# Side-chain swaps in an antibody Fv against YPT35

The target was the endosomal/vacuolar adapter protein YPT35 from Sordariomycetes.

Target sequence, possibly a single domain: MNIRKRYSEFDEFRRRLVQTFPGFEAAVPALPAKSVISKFRPRFLEKRRAGLQYFLNCIMLNPEFSGSPVLKDFLFN

Starting Fv, numbered sequentially along each chain: VH: EVQLQQSGTVLARPGTSVKMSCKASGYTFTRYYMHWVKQRPGQGLEWIGSIYPRSGRINYKQKFKGKAKLTAVTSASTAYMEVNSLTNEDSAVYYCTRFDVKKGFDYWGQGTLVTVSA VL: DIQMTQTTSSLSASLGDRVTIGCRASQDMIIIFNWYQQKPDGAVRLLIYYISNLASGVPSRFSGSGSGTHFSLTISNLEQEDIGTYFCHQQGINLSTFGSGTKLEIK

A model of the two together, with the target as the first chain:
Amino acid sequence: MNIRKRYSEFDEFRRRLVQTFPGFEAAVPALPAKSVISKFRPRFLEKRRAGLQYFLNCIMLNPEFSGSPVLKDFLFN
Amino acid sequence: EVQLQQSGTVLARPGTSVKMSCKASGYTFTRYYMHWVKQRPGQGLEWIGSIYPRSGRINYKQKFKGKAKLTAVTSASTAYMEVNSLTNEDSAVYYCTRFDVKKGFDYWGQGTLVTVSA
Amino acid sequence: DIQMTQTTSSLSASLGDRVTIGCRASQDMIIIFNWYQQKPDGAVRLLIYYISNLASGVPSRFSGSGSGTHFSLTISNLEQEDIGTYFCHQQGINLSTFGSGTKLEIK
């Protein structure tokens, strides 16, 4: 799956997910660091992309989140 | 501290069934998949299937559909697996293991030895 | 279904050696790739998760790497306690697969 989402969209998605599933915040991974302006190195961007992929994979594997409207909206809208 | 305590050794005759247990403690039982894994003597680990105790959702490896039956009793924090129509090929150690989406199989039971002989 | 292949079934090495164990996936569709260690007494533990992250309590002489369909586990400075069988593993959305295992012995 090729996800074309900005960091700010991931940040909003994470917030909505925690709001939608109170008591499950511990199952929601942290997002990678948001230092965009000061560092445009390819390695920093690769680490950030990998961290966002890990975040999304954990959400998709969790049965509480995987079929939810919040996730479907994020993935397809 | 997370623990998975499995039921004891079973000696069984061909054609019968065995039901084994995996009692969980130290975490919220209903919020993690429980997986089951088979290991025949001298062989590798073979995934059987999984159950999500909160919803009762079950996934089986195809070869174990109809052979293994996974259940869970949430009030007792215990997962069960029943293996039917036992043959010598069912003689194995059976493990339960918890699945954490952040890491994978992070805690394992000690295993239940099942020996099927005439 | 994804098959996980460990072509080396048994490996004999000396204390202090650097050992590498390989694993191949039949498809590039793995969500989580892990390594598990089984001790001679049968106890199984998570060793490395998400390709290269050490599980809690695992010594730093263990490392994992790989991408796509090729993965490896490396043990630097082999110790007696490292005797056991090492399994690679993949987790997809609904299904899970172990490799056949690599038995490590100290000669």

All structures and binding changes came from a model's predictions, and none was measured.

## Trial 1: VL Y50→M

The swap VL Y50→M, in CDR-L2, was expected to hurt binding. The tyrosine had rested against Y54 on a target helix, and with methionine the model could not place the Fv reliably. A flexible chain was probably a poor substitute for contact between aromatic rings. The starting Fv remained the best design so far.

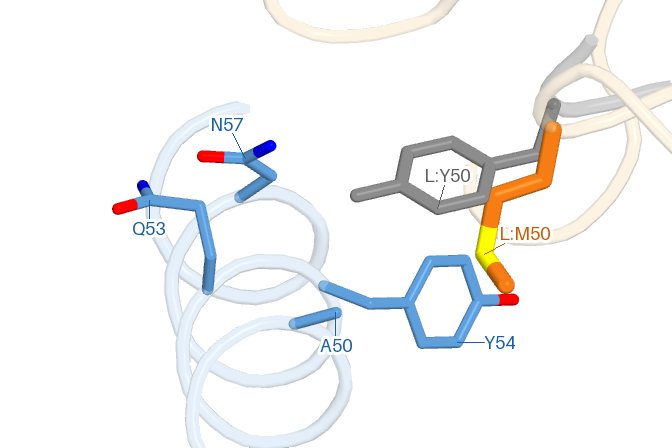
VL Y50→M, with the old side chain in gray, the new one in orange, and target A50, Q53, Y54 and N57 in blue. In every panel, a dashed line is a polar contact in that particular model; the text counts only contacts that most of the models share.

## Trial 2: VH R31→F

In CDR-H1, VH R31→F left predicted binding about level. Arginine had touched target F24 and hydrogen-bonded to the backbone of target G23. Phenylalanine kept only the F24 contact, and elsewhere VH K102 came away from target P29. Aromatic packing may have offset those losses, but with no clear gain, arginine stayed.

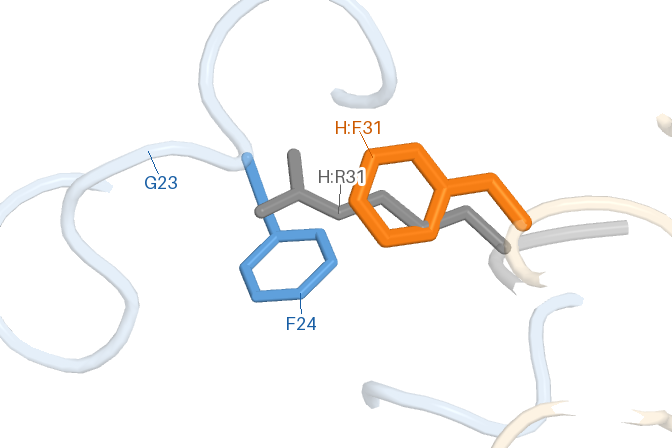
VH R31→F beside target G23 and F24.

## Trial 3: VH Y52→F

Removing a hydroxyl from CDR-H2 with VH Y52→F was expected to hurt. The tyrosine had lain against target loop residues P63 and E64 and formed a hydrogen bond with E64. The variant gave no dependable complex, but since phenylalanine retains the ring, the missing hydrogen bond was the likely cause. Tyrosine was kept.

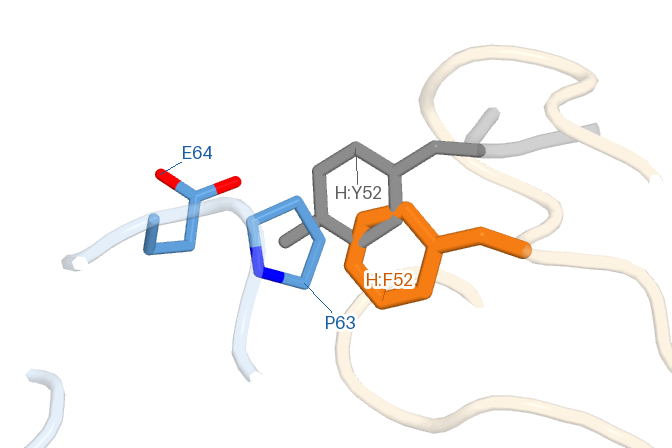
VH Y52→F with target P63 and E64.

## Trial 4: VH V101→I

VH V101→I added a carbon in CDR-H3 and was expected to hurt, so it was dropped. Valine had sat among target C58, L61 and N62, whereas the isoleucine variant's position on the target was uncertain. This spot may have had little room for a larger branched hydrocarbon.

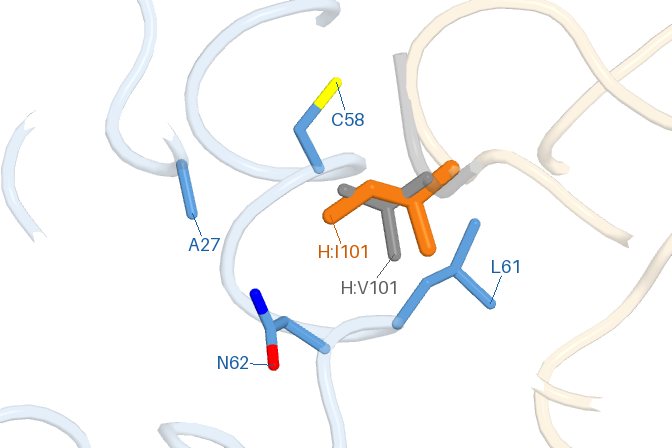
VH V101→I among target A27, C58, L61 and N62.

## Trial 5: VH K102→Y

The prediction for VH K102→Y, also in CDR-H3, was that it would hurt. Lysine had run along target A27 and P29 and hydrogen-bonded to the backbone of target A26, while its own backbone bonded to target Y54. No trustworthy arrangement emerged with tyrosine, perhaps because a rigid ring could not follow the path of the slender lysine. The swap was discarded.

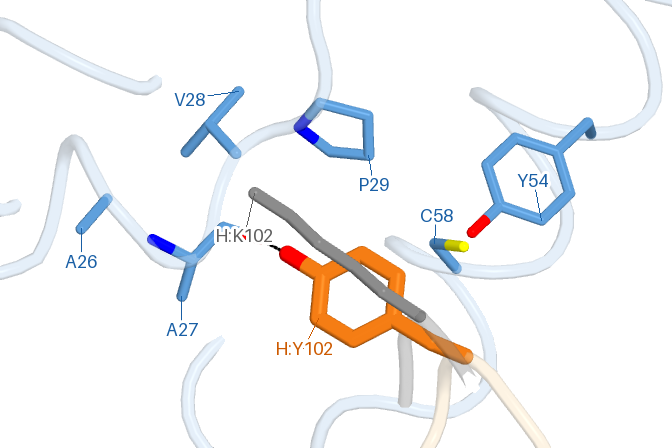
VH K102→Y near target A26, A27, P29 and Y54.

## Trial 6: VL I31→L

VL I31→L moved a side-chain branch in CDR-L1 and was expected to help. Isoleucine had touched N57 and L61 on a target helix. Leucine kept both, reached target M60 and gained a hydrogen bond from its own backbone to N57, although VH K102 lost contact with target P29. Branching farther from the backbone plausibly let the loop settle more snugly on the helix. This became the best design so far.

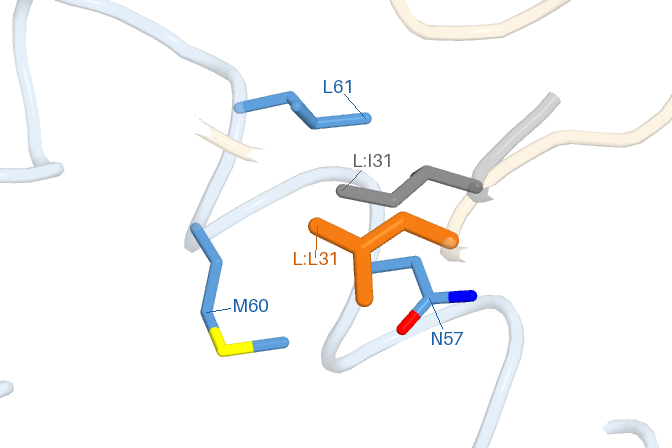
VL I31→L alongside target N57, M60 and L61.

## Trial 7: VH Y33→R

Placing a positive charge in CDR-H1 with VH Y33→R was expected to help. Old and new side chains both leaned on target P63, so the contacts did not explain the gain. Longer-range attraction to the acidic target E64 was a possibility, though no salt bridge from this position appeared. VH R33 joined VL L31 in the best design so far.

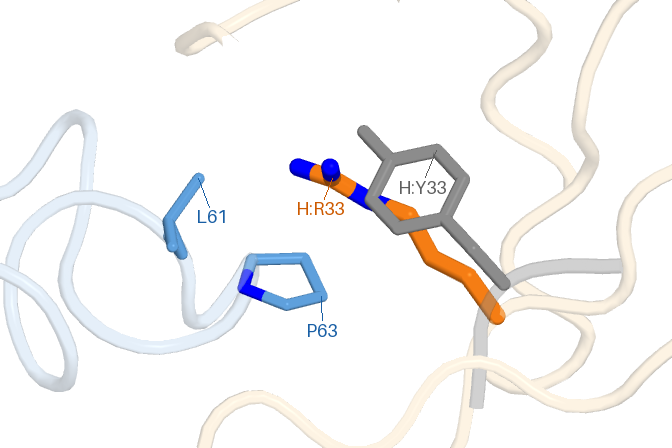
VH Y33→R with target L61 and P63.

## Trial 8: VL Y50→K

With VL Y50→K, the change was expected to hurt, and it was not carried forward. Lysine still touched target Y54, as tyrosine had, but the backbone of VH K102 lost its hydrogen bond to that residue. Together with the methionine result, this suggested that an aromatic ring supported target Y54 better than a flexible chain, whether charged or neutral.

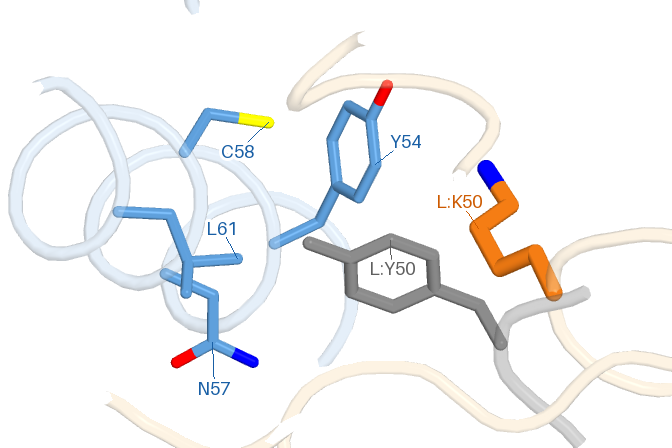
VL Y50→K near target Y54, N57, C58 and L61.

## Trial 9: VL I93→Y

In CDR-L3, VL I93→Y was expected to hurt. Isoleucine had only grazed target M60 and L61, and tyrosine met target S66 instead. Elsewhere, VH K102 picked up target A27 and P29, and VL Y50 gained a hydrogen bond to the backbone of target Y54. These added contacts left the decline unexplained, and showed that a busier interface need not be a better one. Isoleucine stayed.

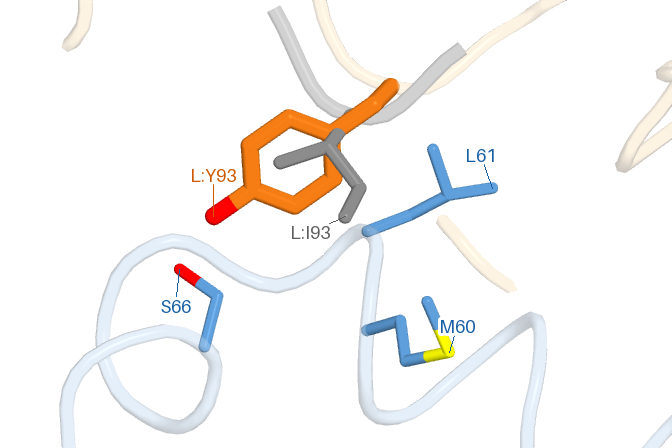
VL I93→Y with target M60, L61 and S66.

## Trial 10: VL L31→S

VL L31→S was expected to hurt badly. Leucine had covered target N57, M60 and L61, with its backbone bonded to N57, and the serine variant could not be positioned with confidence. A small polar side chain presumably left this largely hydrophobic stretch of helix uncovered. Leucine was retained.

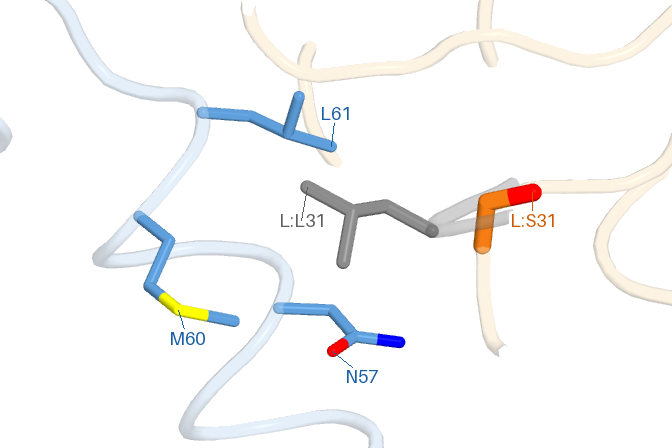
VL L31→S, overlaid on the earlier design's pose, with target N57, M60 and L61.

## Trial 11: VH Y52→S

Shortening the side chain with VH Y52→S was expected to hurt greatly. Tyrosine's packing against target P63 and E64, and its hydrogen bond to E64, gave way to an uncertain complex. Serine has a hydroxyl but lacks the ring and its reach. Since phenylalanine had also fallen short, the position appeared to need ring and hydroxyl together, and tyrosine remained.

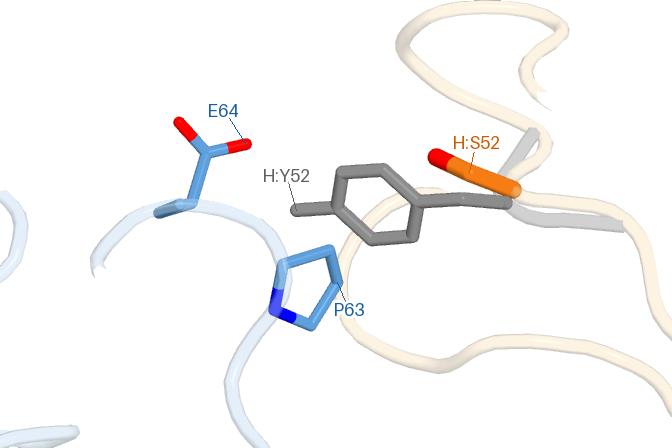
VH Y52→S, superimposed on the earlier design's pose, beside target P63 and E64.

## Trial 12: VH R54→M

VH R54→M, in CDR-H2, was expected to hurt by a wide margin and was set aside. Arginine had pressed against target F24 and E64, forming a salt bridge with the latter. The model found no convincing fit for the variant. Methionine offers a long side chain without the charge, which pointed to the salt bridge as the important loss.

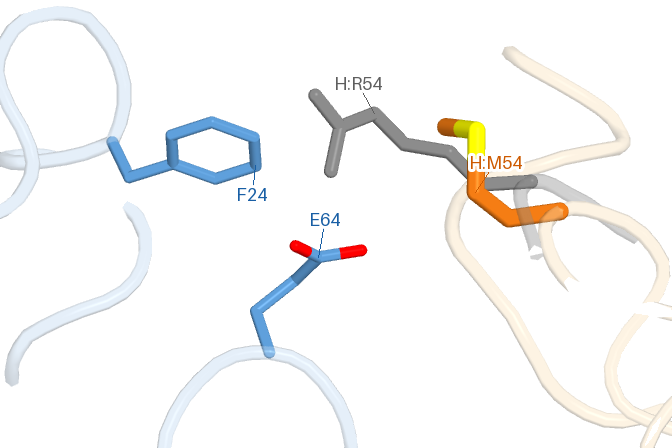
VH R54→M with target F24 and E64.

## Trial 13: VH R57→K

The CDR-H2 swap VH R57→K was expected to make little difference. Arginine had just brushed target P63, and lysine made no consistent contact with the target. The position seemed peripheral, although exchanging one basic residue for another did not test whether its charge mattered. The best design so far kept arginine.

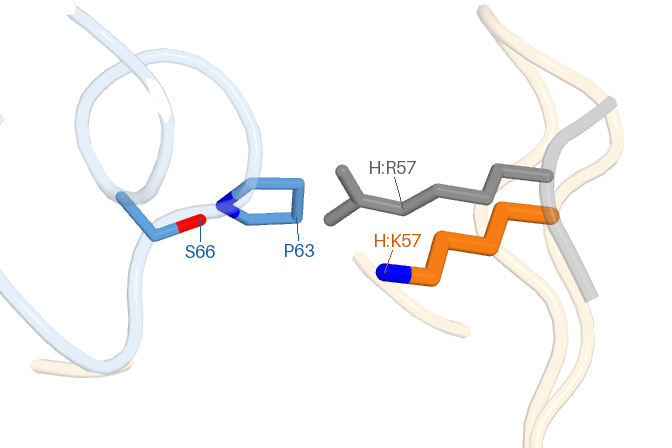
VH R57→K with target P63 and S66.

## Trial 14: VH V101→N

Bringing an amide into CDR-H3 with VH V101→N was expected to help greatly. Valine had simply packed against target C58, L61 and N62. Asparagine still touched L61 and N62, and it hydrogen-bonded to the target backbone at A27 and C58. In addition, VH R31 gained packing against target G23, and VH K102 against target P29 and C58.

An amide can both donate and accept hydrogen bonds, so it probably satisfied backbone groups that valine could only cover, bridging separate stretches of the target. VH N101 was carried into the best design so far.

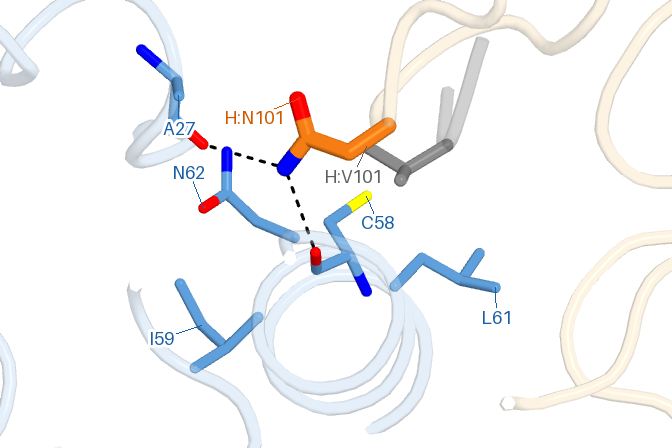
VH V101→N among target A27, C58, I59, L61 and N62.

## Trial 15: VH N101→T

VH N101→T kept the position polar and was expected to hurt severely. Threonine preserved the packing against target L61 and N62 but lost the hydrogen bonds to the target backbone at A27 and C58. Next door, VH K102 traded target C58 for A27. Polarity alone seemed insufficient, as the shorter, branched threonine probably lacked the amide's reach and geometry. Asparagine stayed.

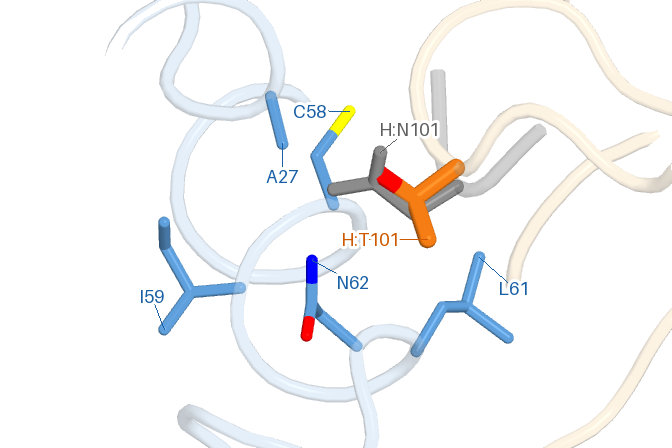
VH N101→T near target A27, C58, I59, L61 and N62.

## Trial 16: VH N101→I

For VH N101→I, the expectation was that it would hurt heavily. Isoleucine's side chain cannot form the hydrogen bonds that asparagine had made to target A27 and C58, and the modelled complex was unreliable. Isoleucine had also trailed valine earlier, so an awkward shape may have added to the cost. The swap was not kept.

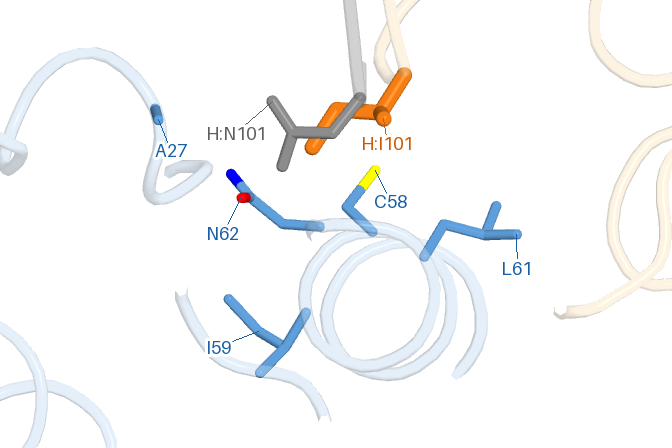
VH N101→I with target A27, C58, I59, L61 and N62.

## Final design: VH Y33→R, VH V101→N and VL I31→L

The best design overall came from trial 14 and carried these three swaps. It was predicted to bind far better than the starting Fv, with a confidently modelled interface.

Final sequence: VH: EVQLQQSGTVLARPGTSVKMSCKASGYTFTRYRMHWVKQRPGQGLEWIGSIYPRSGRINYKQKFKGKAKLTAVTSASTAYMEVNSLTNEDSAVYYCTRFDNKKGFDYWGQGTLVTVSA VL: DIQMTQTTSSLSASLGDRVTIGCRASQDMILIFNWYQQKPDGAVRLLIYYISNLASGVPSRFSGSGSGTHFSLTISNLEQEDIGTYFCHQQGINLSTFGSGTKLEIK

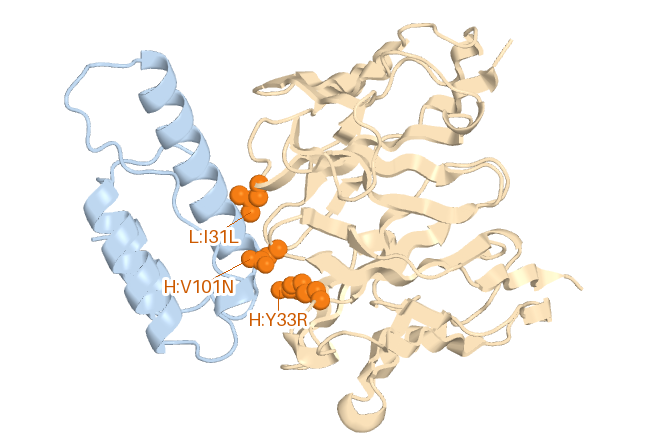
The whole final complex, with the target in pale blue, the Fv in pale orange, and side chains that differ from the start as orange spheres.

## What the target wanted from a binder

In CDR-H3, the predictions favored side chains able to hydrogen-bond to the target backbone: asparagine at VH 101 for target A27 and C58, and lysine at VH 102 for target A26. Around target P63 and E64, they favored tyrosine's ring and hydroxyl at VH 52, a salt-bridging arginine at VH 54 and, for less clear reasons, arginine at VH 33.

Along the target helix, the preference was for hydrophobic and aromatic packing. Leucine at VL 31 covered target N57, M60 and L61, and tyrosine at VL 50 met target Y54. VH F99, VL I32 and VL Q91 also touched target L61 but were never varied. VH 31 and VH 57 each tolerated the one swap tried.

The predictions argued against valine, isoleucine or threonine at VH 101, all of which branch next to the backbone. They also disfavored tyrosine at VH 102 or VL 93, flexible chains at VL 50, serine at VL 31, a neutral methionine at VH 54, and removing either the ring or the hydroxyl at VH 52.